A nanobody against a Streptomyces zinc finger protein

The surface that this nanobody covers is made of helical segments and their neighbouring loops, where leucines, threonines and prolines lie among a few charged side chains. It belongs to a DNA-binding phage zinc finger domain-containing protein from Streptomyces, of which the sequence here may be one domain. All structures, and the effect of every sequence change, are inferred by computation rather than measured.

Target: MSKPRSAPMPAALRAGRPAPHPARTVRCPHCTAAIGVACTTISGRHRKLHPCPARETLWVLTTACCTTCQVEPGIACHDNGRRREDVHPARYTEAQEMAA

Starting nanobody: QVQLQESGGGLVQAGGSLRLSCAASGYIDDDWIMGWYRQAPGKEREFVAAINGPVNKKYADSVKGRFTISRDNAKNTVYLQMNSLKPEDTAVYYCAAVNIFELDERYWGQGTQVTVSS

Numbering runs sequentially along each chain and follows no antibody scheme. In the starting model, the binder's CDR1 meets target R27 and T62, its CDR2 reaches from target T25 to M98, and its CDR3 from target P29 to R83. Framework residues Y37 and F47 rest against target E72. Each mutant carries one substitution in the binder and is compared with the working design, the best sequence so far.

The first mutant, F101W, enlarges a CDR3 phenylalanine that lies against target R27, P29 and L58. Its predicted affinity is seemingly far lower than that of the starting design. No reliable binding arrangement emerges, so new contacts cannot be assigned, but the indole may be too bulky for this site.

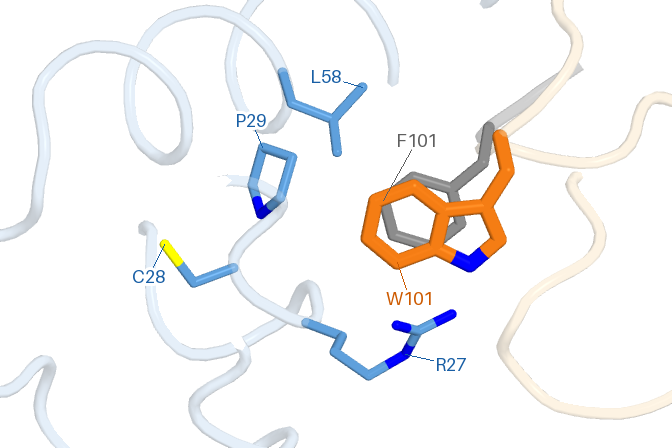
F101W laid onto the earlier design's pose, with the old side chain gray, the new one orange and target R27, P29 and L58 blue. The close-ups each come from a single predicted structure, whose polar contacts are dashed; the text follows the consensus of the predictions, so the two can differ.

K58A shortens a CDR2 lysine that touches target C65, P73 and M98 and forms a salt bridge with target E94. Due to this substitution, the modelled interaction is reinforced, and the mutant becomes the working design. Alanine keeps only the P73 contact, while binder R106 gains one with target I75. Confining a long, charged side chain among largely nonpolar neighbours may cost more than the salt bridge returns.

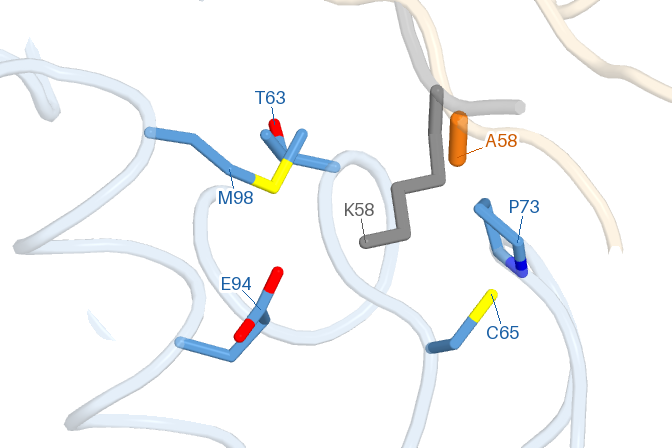
K58A beside target C65, P73, E94 and M98.

R106D reverses the charge of a CDR3 arginine that touches target I75 and donates a hydrogen bond to the backbone of target G74. On this prediction, it would make binding much weaker. The nanobody's placement becomes uncertain. Aspartate cannot donate that bond, and its charge may also disturb an already acidic loop.

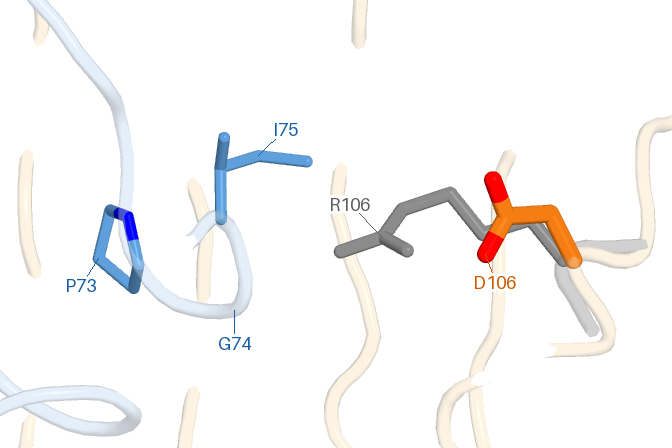
R106D laid onto the earlier pose, near target P73, G74 and I75.

I33L moves the branch point of a CDR1 side chain that rests on target T62. This mutant is expected to bind more avidly than the working design, and it is carried forward with K58A. Leucine contacts target P73 instead, and binder V55 meets target T25. Meanwhile, binder D104 loses its salt bridge to target R83, and binder R106 loses its hold on target G74 and I75. A better nonpolar fit at the proline plausibly outweighs these losses.

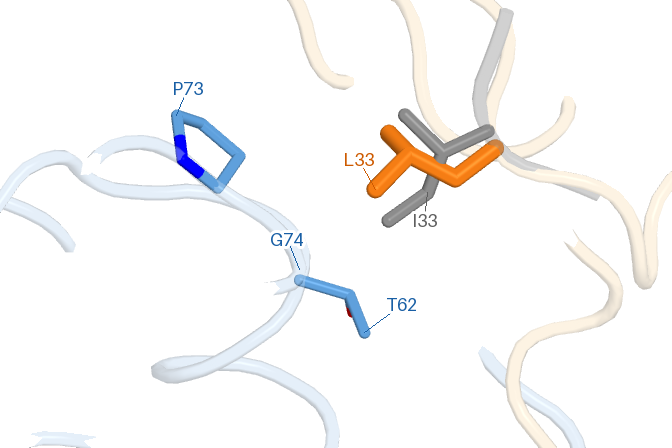
I33L with target T62, P73 and G74.

F101K puts a flexible cation in place of the ring that covers target R27, P29 and L58. Its computed affinity appears far lower than that of the working design. The lysine sits close to R27, suggesting repulsion on top of the lost packing. The bridge from binder D104 to target R83 returns but does not compensate.

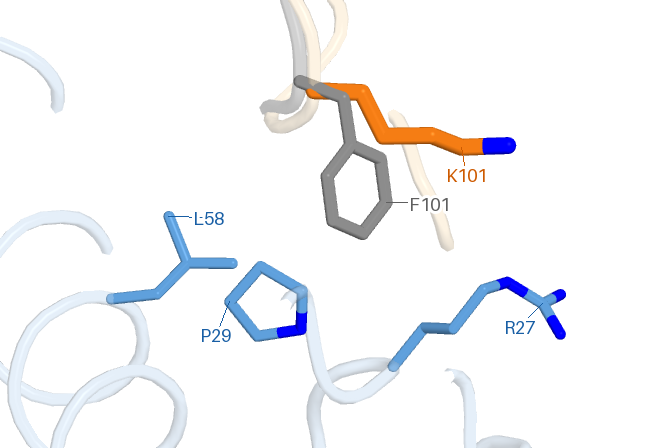
F101K with target R27, P29 and L58.

F101Y adds a hydroxyl to the same ring, beside target R27, P29 and L58. Due to this addition, the predicted interaction is undermined. Tyrosine retains those contacts and hydrogen-bonds to the R27 backbone, while binder V55 leaves target T25. The contacts offer no clear explanation, though the new bond may not repay the removal of water from the hydroxyl.

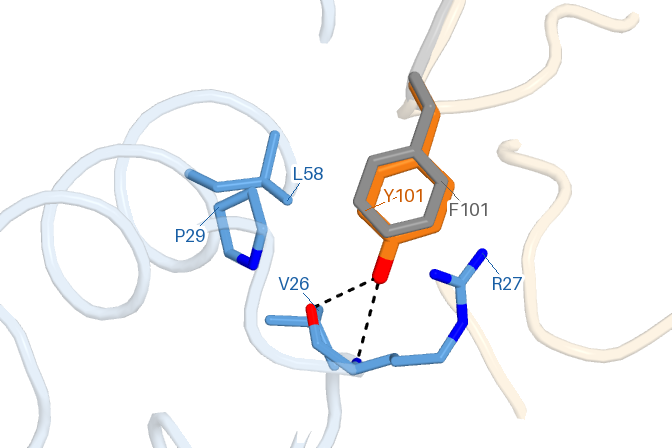
F101Y with target V26, R27, P29 and L58.

In CDR2, N56R replaces an asparagine that hydrogen-bonds to target T25 and leans on target T63. On this prediction, binding would be weaker. Arginine touches both threonines without the hydrogen bond, and binder V55 and L103 slip from target T25 and L61, respectively. A short polar group seems better matched to this spot.

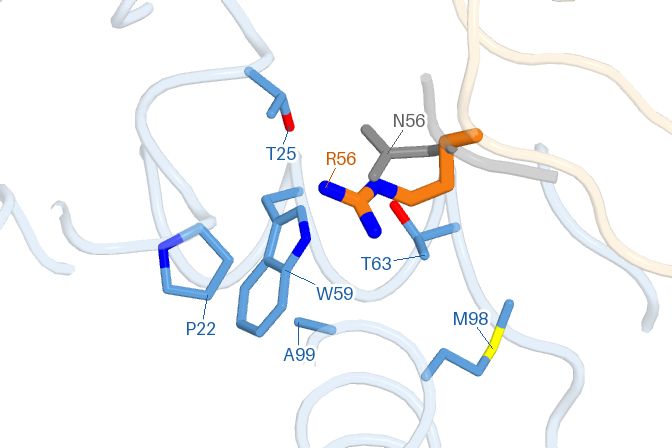
N56R among target T25, W59, T63 and M98.

D31G removes the CDR1 side chain that forms a salt bridge with target R27. The mutant is expected to bind less avidly than the working design. Glycine only grazes R27, although binder D30 reaches target I35 and binder R106 regains its bond to target G74. Either the missing charge or a looser backbone could be responsible.

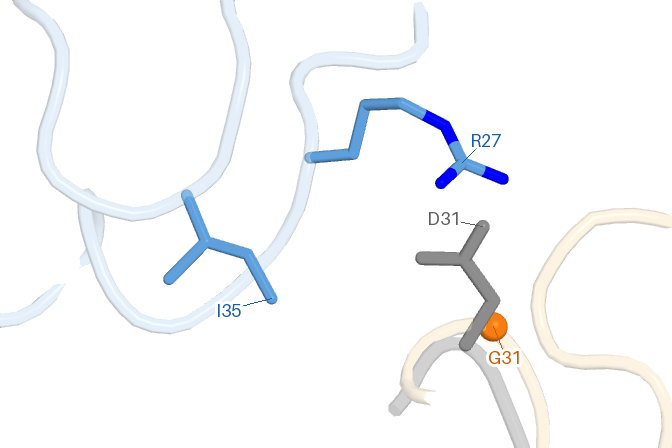
D31G near target R27 and I35.

N56L exchanges the asparagine bonded to target T25, and lying against target T63, for a nonpolar residue of similar size. Seemingly, the modelled affinity falls below that of the working design. Leucine contacts both threonines but cannot hydrogen-bond, and binder V55 again leaves T25. Together with the arginine result, this suggests that contact alone does not replace the amide's bond.

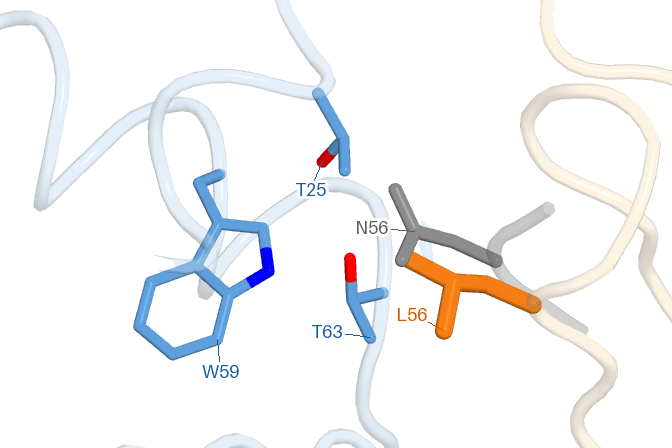
N56L with target T25, W59 and T63.

L103H introduces an imidazole where a CDR3 leucine nestles against target L61 and G74. Due to the substitution, the computed interaction is severely undermined. The complex has no dependable geometry, perhaps because a flat, polar ring is a poor partner for the target's leucine.

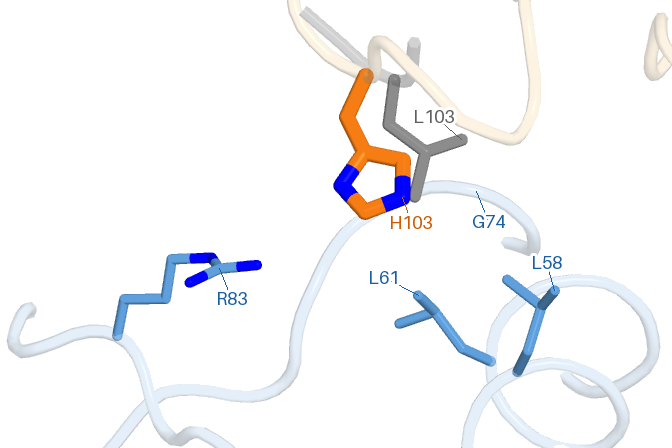
L103H laid onto the earlier pose, among target L58, L61, G74 and R83.

L33S trades the CDR1 leucine on target P73 for a small polar residue. On this prediction, it would weaken binding greatly. The binder cannot be placed with confidence, and serine presumably offers too little nonpolar surface to cover the proline.

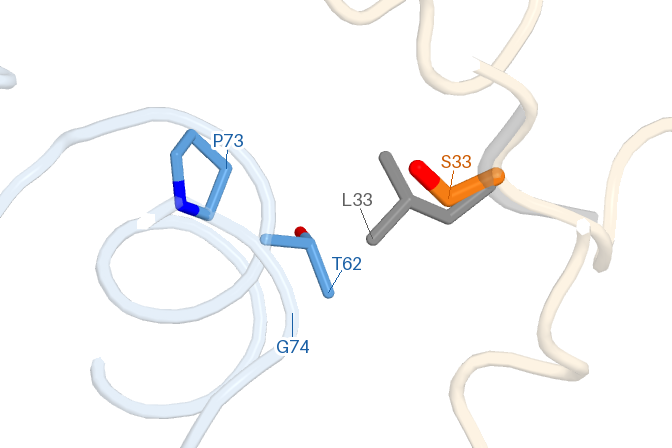
L33S with target T62, P73 and G74.

L33R replaces that same leucine, next to target P73, with a long, charged side chain. This mutant is expected to bind far less avidly than the working design. Its orientation is also unresolved. Taken with isoleucine and serine, it points to a need for a medium-sized aliphatic residue here.

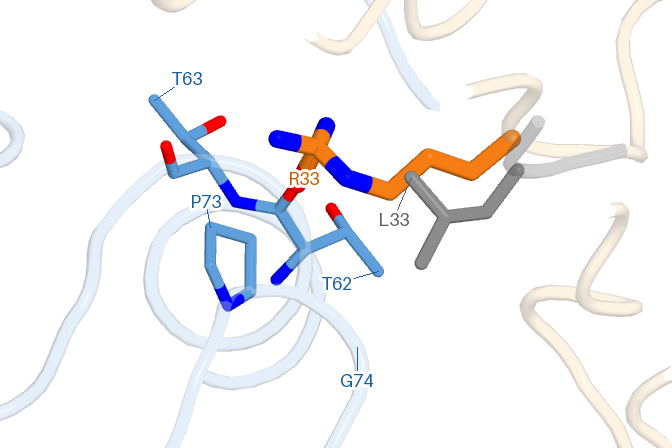
L33R with target T62, T63, P73 and G74.

F101Q substitutes a neutral amide for the ring spanning target R27, P29 and L58. The predicted affinity seems lower than that of the working design. Glutamine lies along R27 and bonds to its backbone, but gives up P29 and L58. The bond may partly offset the lost nonpolar coverage, which would explain a milder decline than with lysine.

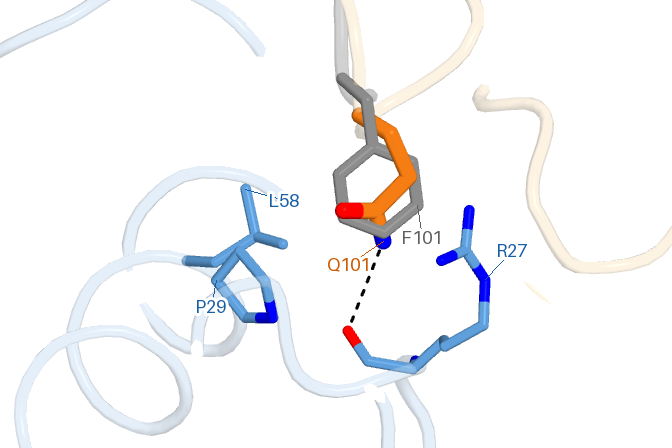
F101Q with target R27, P29 and L58.

I100L swaps isomers at a CDR3 position in contact with target V26, L58 and T62. Owing to this swap, the modelled interaction is greatly undermined. Leucine retains only T62, and binder V55 parts from target T25. Since size and hydrophobicity hardly change, isoleucine's branching near the backbone probably provides the fit.

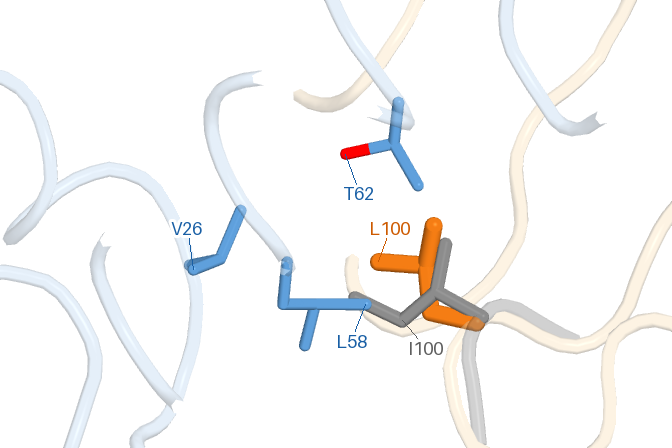
I100L with target V26, L58 and T62.

F101N places a shorter amide where phenylalanine meets target R27, P29 and L58. On this prediction, binding would be much weaker. Asparagine merely brushes R27 and L58, and the neighbouring binder I100 also loses L58, although binder R106 recovers its bond to target G74. Asparagine apparently lacks the reach that lets glutamine stay on R27.

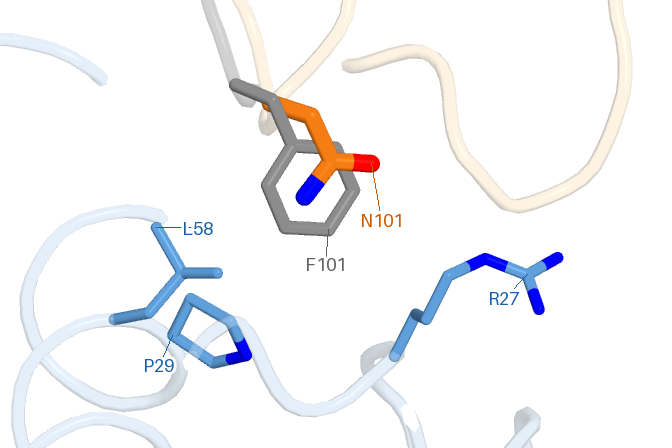
F101N with target R27, P29 and L58.

D31N neutralises the aspartate paired with target R27 while preserving its shape. The mutant is expected to bind about as well as the working design, which is kept unchanged. Asparagine only skims target R27 and I35, and binder V55 loses target T25. Neither the salt bridge nor the V55 contact therefore seems essential, and the glycine result more plausibly reflects flexibility or the absence of a side chain.

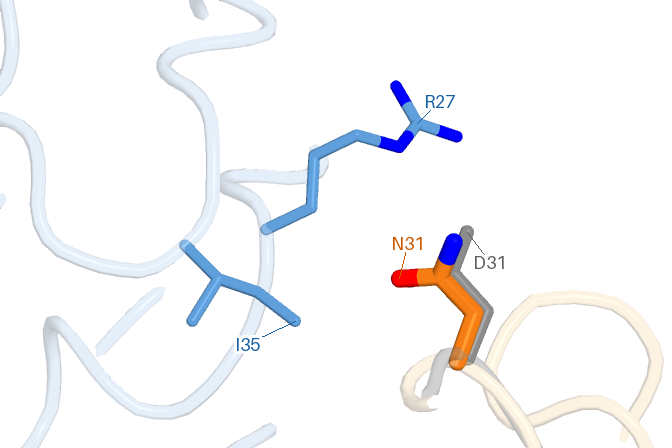
D31N near target R27 and I35.

R106P brings proline into CDR3, replacing an arginine that now has only glancing contact with target P73, G74 and I75. The computed affinity is seemingly far below that of the working design. No trustworthy arrangement is found, and the loss of such light contacts does not explain it. Proline restricts the backbone, so this substitution, like the aspartate, may disturb the shape of the loop.

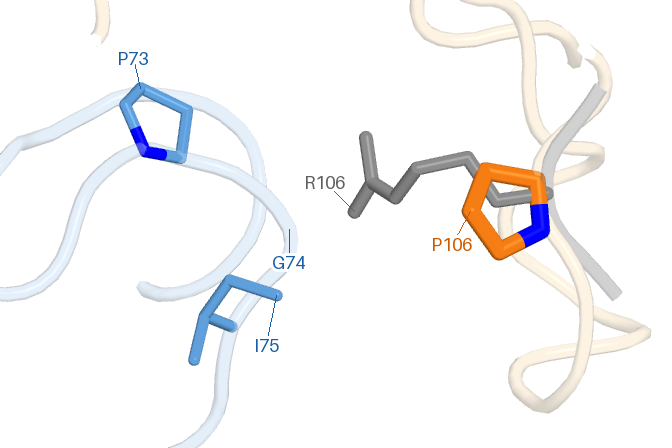
R106P laid onto the earlier pose, near target P73, G74 and I75.

L103E places a carboxylate where leucine touches target L61 and G74. Due to this substitution, the predicted interaction is badly undermined. The binding geometry is again in doubt. As with histidine, a polar group appears unsuited to this patch, even with target R83 nearby as a possible partner.

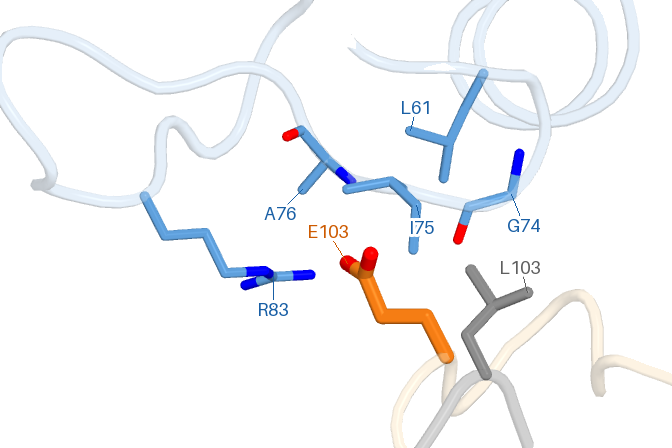
L103E laid onto the earlier pose, among target L61, G74, I75 and R83.

The best design overall carries I33L and K58A. It is predicted to bind far better than the starting nanobody, and its interface is modelled with confidence.

Final nanobody: QVQLQESGGGLVQAGGSLRLSCAASGYIDDDWLMGWYRQAPGKEREFVAAINGPVNKAYADSVKGRFTISRDNAKNTVYLQMNSLKPEDTAVYYCAAVNIFELDERYWGQGTQVTVSS

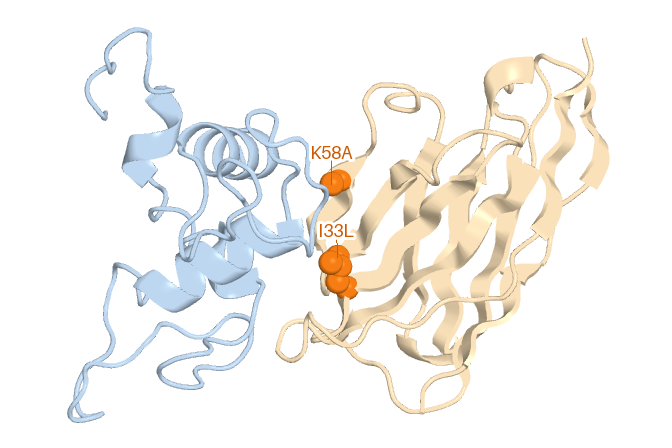
The final complex, with the target pale blue, the binder pale orange and the side chains of binder L33 and A58 as orange spheres.

The predictions favor a binder that fits closely shaped nonpolar side chains to this target. In CDR3, these are isoleucine at 100 against target V26, L58 and T62, phenylalanine at 101 across target R27, P29 and L58, and leucine at 103 on target L61 and G74. Around target P73, they favor leucine at binder position 33 and alanine over lysine at 58, alongside binder F47 and A50. Hydrogen bonds complete the interface: binder N56 is preferred at target T25, while binder Y37 and N52, which remain untested, bond to target E72 and T62, respectively.

The modelled salt bridges seem less important, and binder position 31 accepts either aspartate or asparagine. The substitutions to avoid are polar or charged residues at 33, 101 and 103, a larger ring at 101, leucine at 100, and arginine or leucine at 56. The predictions also disfavor changes that may unsettle the loops, namely glycine at 31 and proline or aspartate at 106.